# Nanobody variants against a bacterial BON domain-containing protein

At the centre of our site sat a leucine, in a loop of a bacterial BON domain-containing protein. It offered a binder both a greasy side chain and a backbone available for hydrogen bonds, with a helix on one side and a strand on the other.

The target sequence was: MNNASDDSGTQNTGQSTMPTYQIRLQGHLSPQWTAWFEELTITSEANGVTVLTGPVVDQAALYGLLRKVRNLGMPLLSVMQIAGDAEDQ

The starting nanobody was: EVQLVESGGGVVQPGGSLRLSCAASGSTDDILAMYWYRQAAGIERELIATINDNGGTYYVDSVKGRFTISRDNSENTMYLQMNSLRAEDTGLYYCAALLLAGENVNTYWGQGTLVTVSS

In silico complex, binder last:
Amino acid sequence: MNNASDDSGTQNTGQSTMPTYQIRLQGHLSPQWTAWFEELTITSEANGVTVLTGPVVDQAALYGLLRKVRNLGMPLLSVMQIAGDAEDQ
Amino acid sequence: EVQLVESGGGVVQPGGSLRLSCAASGSTDDILAMYWYRQAAGIERELIATINDNGGTYYVDSVKGRFTISRDNSENTMYLQMNSLRAEDTGLYYCAALLLAGENVNTYWGQGTLVTVSS
Repeated sequence: MNNASDDSGTQNTGQSTMPTYQIRLQGHLSPQWTAWFEELTITSEANGVTVLTGPVVDQAALYGLLRKVRNLGMPLLSVMQIAGDAEDQ
Repeated sequence: EVQLVESGGGVVQPGGSLRLSCAASGSTDDILAMYWYRQAAGIERELIATINDNGGTYYVDSVKGRFTISRDNSENTMYLQMNSLRAEDTGLYYCAALLLAGENVNTYWGQGTLVTVSS
């Protein structure tokens, strides 16, 4: 509705939730950490991998998120953008 | 920004050992994590080991117990000690670094160093 009229030029082609990231950590992360990662879903994969999945609007938001991840002290396995057509090398 | 230069690759017989080095220069204090990746012919690049800035490590199952990732005291060089090498370890080995600096997140890659395990 209101968002449809706001063209910020050459930036993201999607809507406000378009960029979705998966951050994979080795180890278990208690669900109580959800408050630190308010917009992210915390799930588990095989081999004891925790995955944080959710929208990250821009690089500054990703930076702030990864600062929080660094404080966990868990080995960081990957940071991947998974939404839209963007392919990260 | 950082620049990463791998070295130490070469030809080795099965059961042998090699130590790879990844020399980092530039804004090395901003490194959150460093990685070793491997790319065999016809296969996509795969993560094999990780070391965080606080020393936490991770290894994929195929290299556990055989490979050891480490940093030296200056934290400018990462190593991968590869023991009990097998033919399937043949490939290009890349080092990578994830940086948090200036409210940006960037990954930097080295050029790769070739490891060939053959009898």

Every structure and binding effect described here was computed rather than measured. Numbering runs sequentially along each chain and follows no antibody scheme.

That leucine was the target's Leu76. The binder's CDR1 and CDR2 loops gathered around it, while CDR3 lay along the target helix bearing Tyr63 and Leu66. Each step mutated the best binder so far, which we'll call the template.

1. We began with asparagine 52 to serine and glutamate 103 to proline. Asn52 had hydrogen-bonded to the target backbone at Met74 and Leu76, and Glu103 had rested on the target's Ala60 and Tyr63. The computed call was that binding went sharply down. No reliable pose emerged. Serine may have been too short, or proline too restrictive for CDR3.

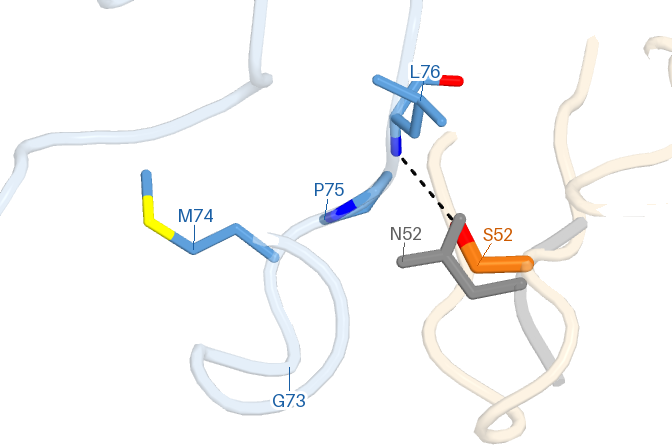
Asparagine 52 to serine beside target Gly73, Met74, Pro75 and Leu76, with the old side chain gray, the new one orange and the target blue. Throughout, dashed lines are the polar contacts of just the one model drawn; the description keeps to bonds found in a majority of the models.

2. Next came tyrosine 35 to serine, glutamate 103 to serine and valine 105 to leucine. Tyr35 had bonded to the target's Leu76 backbone, while Val105, near Glu103, had nestled against target Leu62, Tyr63 and Leu66. Compared with the template, the trio produced much looser predicted binding. The binder could not be placed with confidence, and we could not single out a cause.

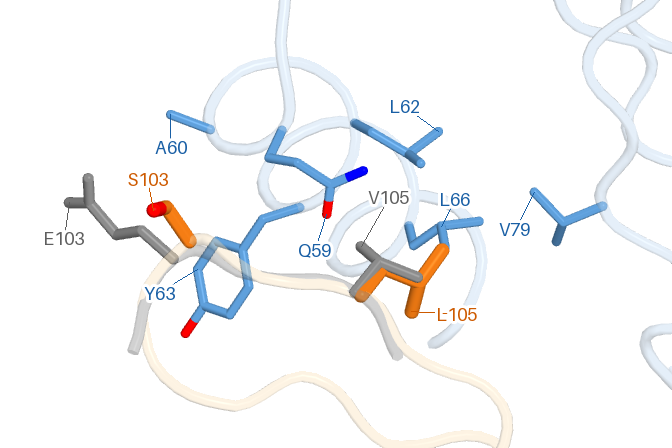
Valine 105 to leucine and glutamate 103 to serine, laid onto the template's pose near target Ala60, Leu62, Tyr63 and Leu66.

3. This step combined asparagine 52 to arginine, glycine 56 to tyrosine and valine 105 to phenylalanine. Asn52 had held the target loop, Gly56 had grazed its Pro75, and Val105 had met the helix. With these mutations, binding was likely to be poorer. The pose was uncertain, but all three replacements were larger, so crowding was plausible.

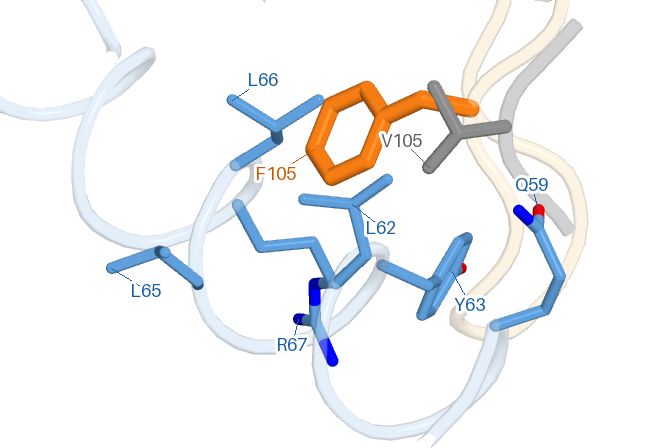
Valine 105 to phenylalanine, laid onto the template's pose near target Gln59, Leu62, Tyr63 and Leu66.

4. Glutamate 103 to methionine replaced the side chain lying on target Ala60 and Tyr63. Predicted binding was about flat, and the template stayed. The pose shifted, with Met103 meeting target Pro19, Tyr21, Asp58, Gln59 and Leu62. Meanwhile, the binder's Val105 lost its backbone hydrogen bond to target Gln59, and its Leu47 left target Leu77. Gains and losses may have cancelled.

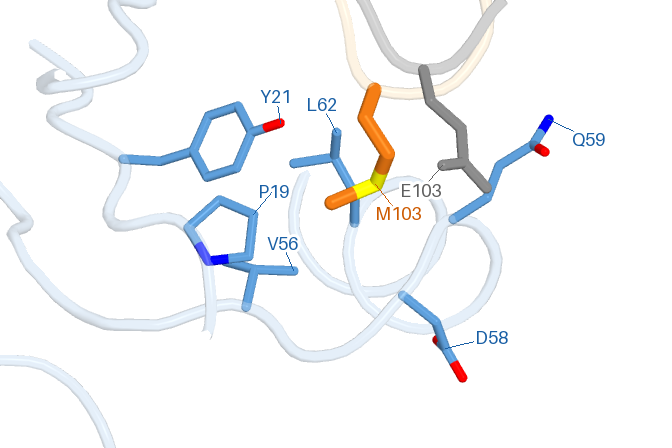
Glutamate 103 to methionine near target Pro19, Tyr21, Asp58, Gln59 and Leu62, with the old binder laid onto the new pose.

5. Glutamate 103 to aspartate kept the charge beside target Ala60 and Tyr63 but removed a carbon. In this binder, the mutation reduced predicted binding. We had no dependable pose, though a carboxylate held closer to the backbone might have disturbed the loop.

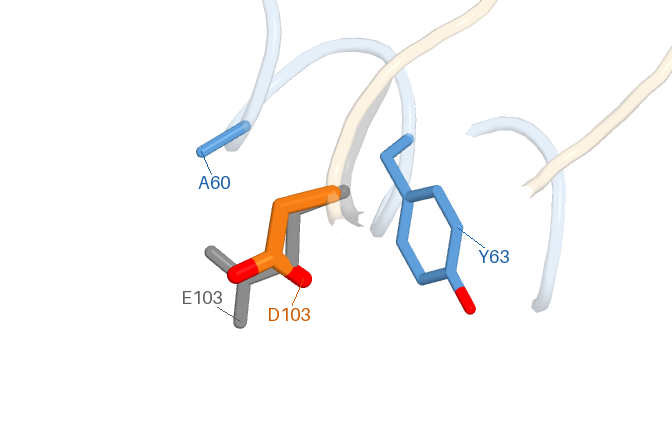
Glutamate 103 to aspartate beside target Ala60 and Tyr63.

6. Asparagine 104 to arginine changed a residue that had only brushed target Gln59 and Tyr63. Our calculations indicated that it favored complex formation, and it entered the template. The long, positive side chain reached Asp88, in the target's acidic tail, and formed a salt bridge. That attraction may have helped, at least in this model.

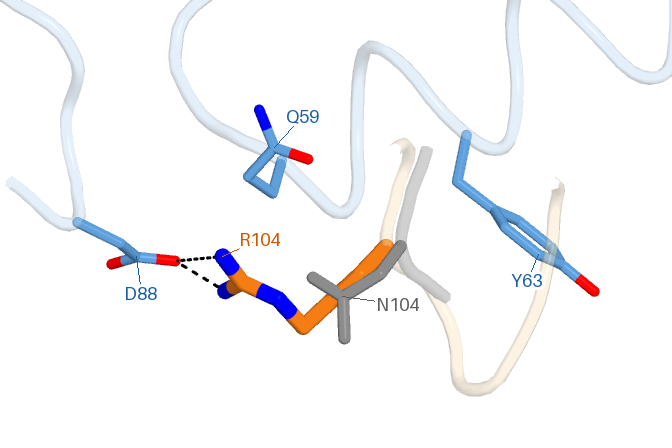
Asparagine 104 to arginine with target Gln59, Tyr63 and Asp88.

7. Then came asparagine 52 to glutamine, glutamate 103 to glycine and arginine 104 to leucine. The old residues had engaged the target's loop backbone, Tyr63 and Asp88, respectively. Here the prediction was that binding went down. Gln52 kept the hydrogen bond to target Leu76 but not to Met74, Gly103 made little contact, and Leu104 traded the salt bridge for contact with target Gln59. Either polar loss could have contributed.

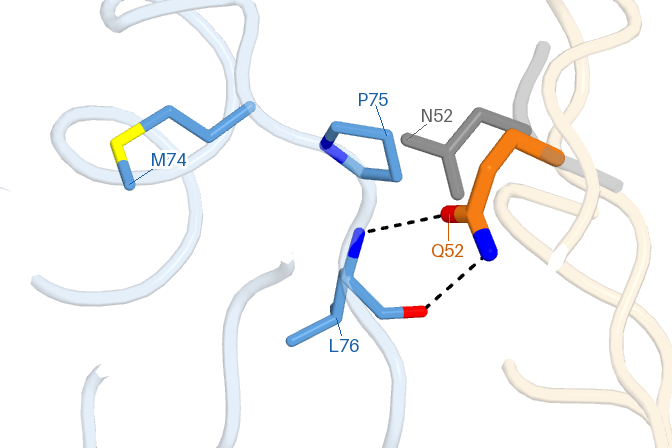
Asparagine 52 to glutamine beside target Met74, Pro75 and Leu76.

8. Glutamate 103 to isoleucine altered a side chain that had leaned on target Tyr63. Relative to the template, it gave far looser computed binding, with no trustworthy pose. Methionine had been tolerated, so losing the charge seemed an unlikely explanation. Isoleucine branches right beside the backbone, which may have strained this turn of CDR3.

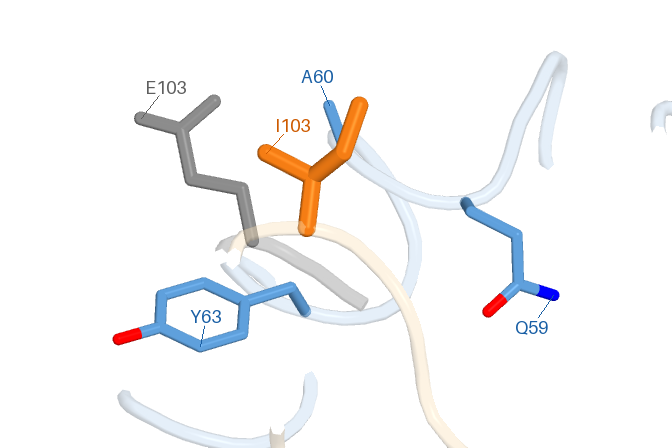
Glutamate 103 to isoleucine, laid onto the template's pose near target Gln59, Ala60 and Tyr63.

9. Leucine 32 to tyrosine arrived with tyrosine 58 to phenylalanine. Leu32 had touched target Arg70 and Leu76, and Tyr58 had covered target Gln26 and Leu77. With both made, binding was expected to be better, and both were carried forward. Each new ring kept the old partners, and Tyr32 added a hydrogen bond to the target's Arg70 backbone. That bond was a plausible reason, although this step did not separate the mutations.

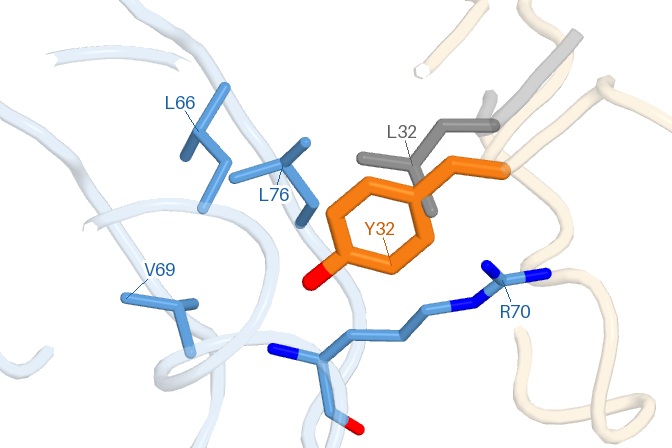
Leucine 32 to tyrosine among target Leu66, Val69, Arg70 and Leu76.

10. Aspartate 53 to glycine concerned a CDR2 residue that had formed a salt bridge with target Arg70. Modelled binding was far down against the template. Glycine made no lasting contact, and the binder's Thr50 and Asn54 lost their hydrogen bonds to the target backbone at Leu76 and Gly73. The aspartate probably both paired with the charge and helped position CDR2.

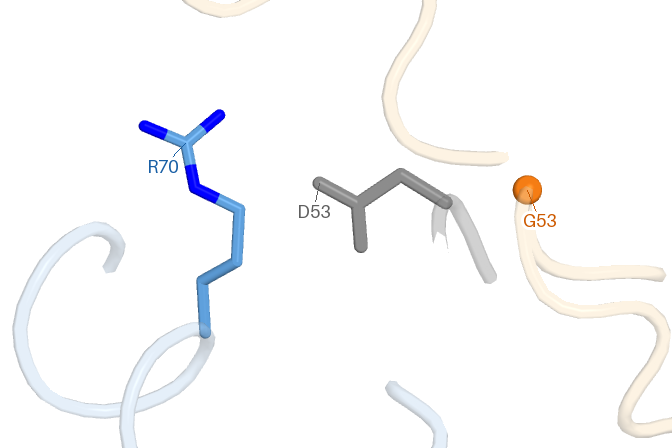
Aspartate 53 to glycine opposite target Arg70.

11. Tyrosine 32 to leucine restored the starting residue where tyrosine had bonded to target Arg70, leaving the binder's Phe58 in place. In this background, the mutation greatly reduced predicted binding. Leucine still touched target Arg70 and Leu76, but the hydrogen bond was gone, and the binder's Tyr35 replaced Thr50 in bonding to the target's Leu76 backbone. Hydrophobic contact alone seemed a poor substitute for tyrosine.

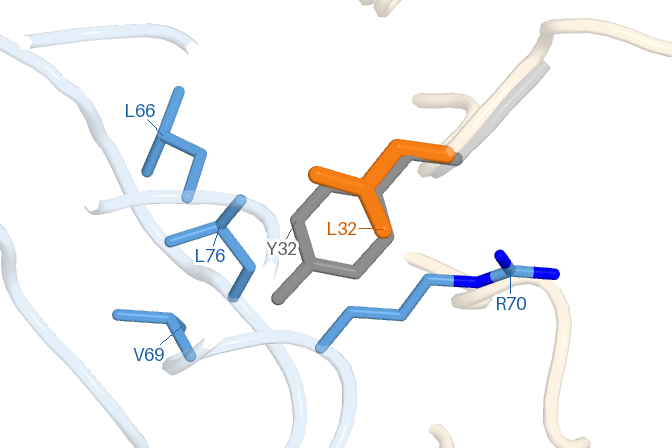
Tyrosine 32 to leucine among target Leu66, Val69, Arg70 and Leu76.

12. Tyrosine 32 to phenylalanine removed just the hydroxyl that had reached the target's Arg70 backbone. The calculations indicated that this strongly disfavored the complex. The ring lay against target Val69, Arg70 and Leu76, but it could not make that hydrogen bond, and the binder's Thr50 lost its own to target Leu76. This pointed to the hydroxyl as tyrosine's advantage.

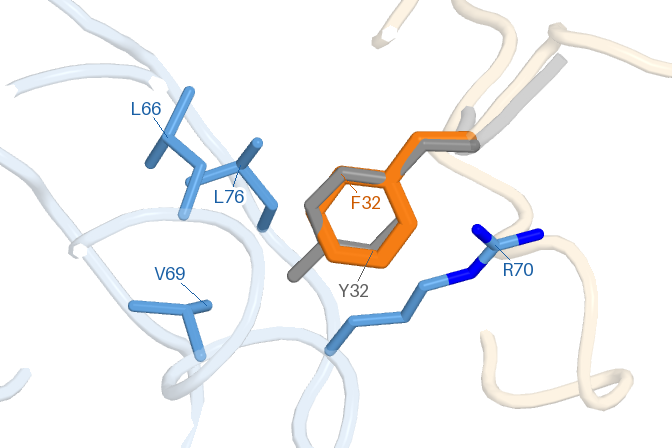
Tyrosine 32 to phenylalanine among target Leu66, Val69, Arg70 and Leu76.

13. Arginine 104 to isoleucine followed. In this template, the arginine only skimmed target Gln59 and Tyr63, without the earlier salt bridge. The call was for a steep fall in predicted binding. Isoleucine skimmed the same residues, while the binder's Thr50 lost its bond to target Leu76. Local contacts did not explain so large an effect, though longer-range attraction or loop shape might.

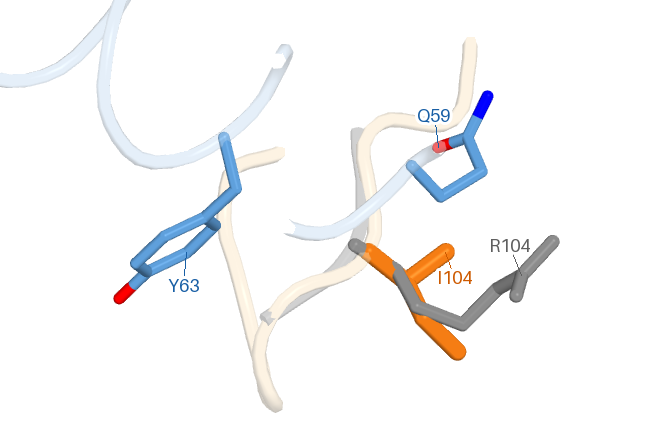
Arginine 104 to isoleucine near target Gln59 and Tyr63.

14. Tyrosine 32 to threonine put a small hydroxyl-bearing residue where the ring had met target Arg70 and Leu76. Set against the template, it produced much looser modelled binding and no convincing pose. Presumably a hydroxyl helped here only when carried far enough to reach the target backbone.

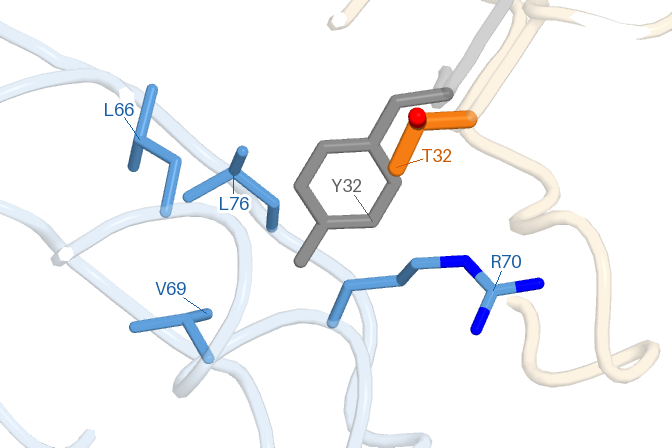
Tyrosine 32 to threonine among target Leu66, Val69, Arg70 and Leu76.

15. This step joined alanine 33 to tryptophan, leucine 98 to phenylalanine and leucine 100 to valine. Ala33 and Leu98 had both touched target Leu76, and Leu100 had lain across target Tyr63, Leu66 and Arg67. With these mutations, binding was expected to be far poorer. The pose was unresolved. The rings may have crowded the central leucine, or valine may have fallen short of the helix.

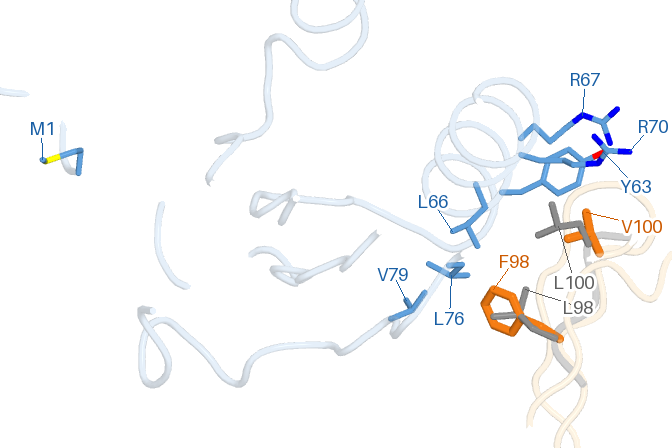
Leucine 98 to phenylalanine and leucine 100 to valine near target Tyr63, Leu66, Arg67, Leu76 and Val79.

16. Glycine 56 to alanine, threonine 57 to isoleucine and glycine 102 to asparagine all lay at the rim. The first two positions had scarcely reached target Pro75, and the third had grazed target Tyr63. Predicted binding was up, and all three joined the template. Ala56 and the binder's Phe58 now pressed on target Pro75, and its Tyr35 regained the bond to the target's Leu76 backbone. Ile57 and Asn102 stayed peripheral. A snugger fit around the proline may have helped, but the credit belonged to the set.

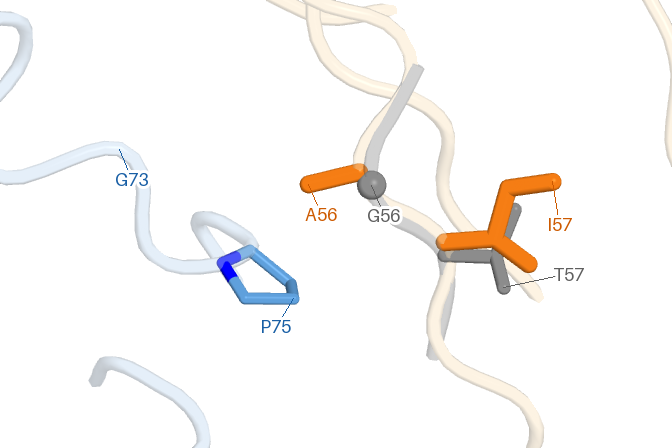
Glycine 56 to alanine and threonine 57 to isoleucine beside target Gly73 and Pro75.

17. Glutamate 103 to glycine, now alone, removed the side chain resting on target Ala60 and Tyr63. In this binder, it left predicted binding about the same, and the template kept glutamate. Glycine hardly met the helix, suggesting that those contacts were worth little and that aspartate and isoleucine had instead upset the loop's shape.

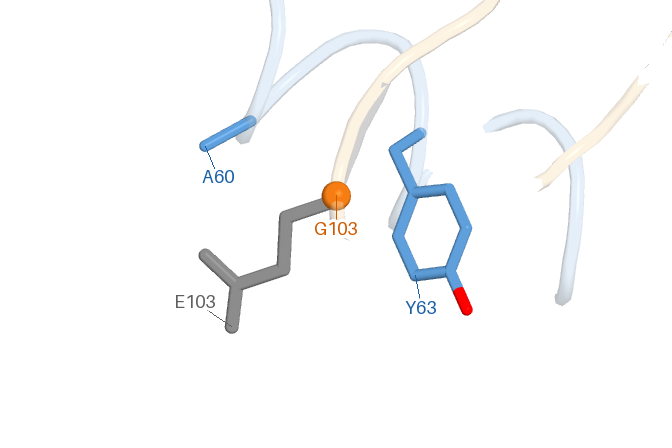
Glutamate 103 to glycine beside target Ala60 and Tyr63.

18. Next were asparagine 54 to leucine, phenylalanine 58 to methionine and leucine 100 to phenylalanine. Asn54 had brushed target Gly73, Phe58 had covered target Gln26, Pro75 and Leu77, and Leu100 had sat on the helix. Our calculations had the combination strongly disfavoring the complex. Leu54 reached target Arg70, Met58 kept the old partners, and Phe100 lost target Arg67. The binder's Tyr32 and Asn52 also lost their bonds to the target backbone at Arg70 and Met74, so the new side chains may have unsettled their neighbours.

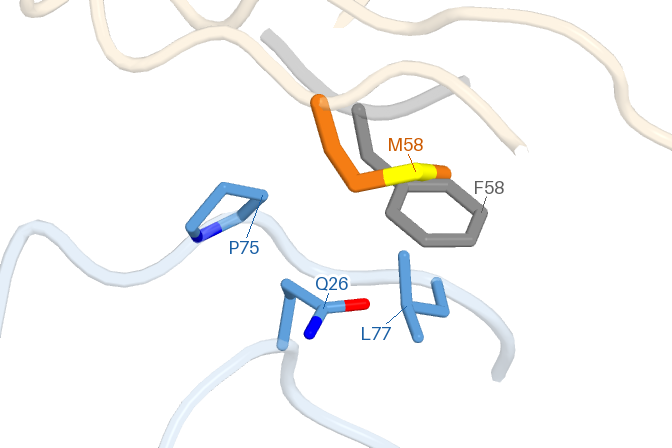
Phenylalanine 58 to methionine against target Gln26, Pro75 and Leu77.

19. Isoleucine 31 to aspartate came with leucine 98 to tryptophan and arginine 104 to phenylalanine. Ile31 had grazed target Arg70, Leu98 had touched target Leu76 and Val79, and Arg104 had leaned on target Gln59. The computed verdict was that binding dropped steeply. Asp31's backbone bonded to target Arg70, but Trp98 exchanged target Leu76 for Leu66, and Phe104 made little contact. Losing the arginine or the grip on the central leucine could have outweighed the new bond.

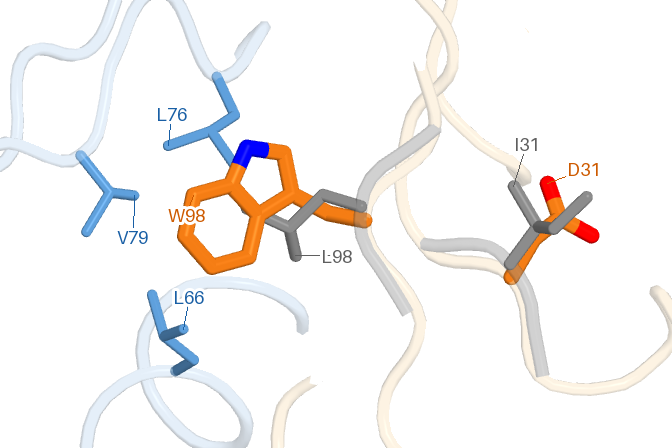
Leucine 98 to tryptophan and isoleucine 31 to aspartate, with target Leu66, Leu76 and Val79.

The highest-ranked design was the template from step 16, which had a confidently modelled interface and far better predicted binding than the start. It differed from the start by carrying Tyr32, Ala56, Ile57, Phe58, Asn102 and Arg104.

Its sequence was: EVQLVESGGGVVQPGGSLRLSCAASGSTDDIYAMYWYRQAAGIERELIATINDNGAIFYVDSVKGRFTISRDNSENTMYLQMNSLRAEDTGLYYCAALLLANERVNTYWGQGTLVTVSS

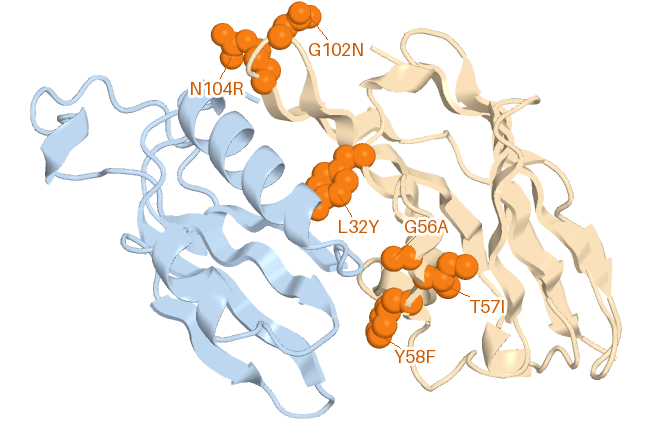
The whole final complex, with the target pale blue, the binder pale orange and the side chains that differ from the start as orange spheres.

So what did this target want? At its Arg70, the predictions favored tyrosine at binder position 32 to bond to the backbone, and aspartate at 53 to pair with the charge. Single mutations supported both. Along the target backbone at Met74 and Leu76, the favored design supplied hydrogen bonds from its Tyr35, Thr50 and Asn52.

Nonpolar binder residues surrounded those bonds. Ala33 and Leu98 met target Leu76, Ala56 and Phe58 met target Pro75, Leu47 met target Leu77, and Leu100 and Val105 lay on the helix. None was varied alone, so their individual preferences remained less certain. At binder position 104 the predictions favored arginine, though its partner varied, while 103 accepted a long, flexible side chain or none.

The predictions argued against replacing the binder's Tyr32, stripping the side chain from its Asp53, placing aspartate or isoleucine at 103, and placing isoleucine at 104. Every combination that put an aromatic ring at binder position 98, 100 or 105 also ranked lower, so medium-sized aliphatic side chains remained the favored choice there.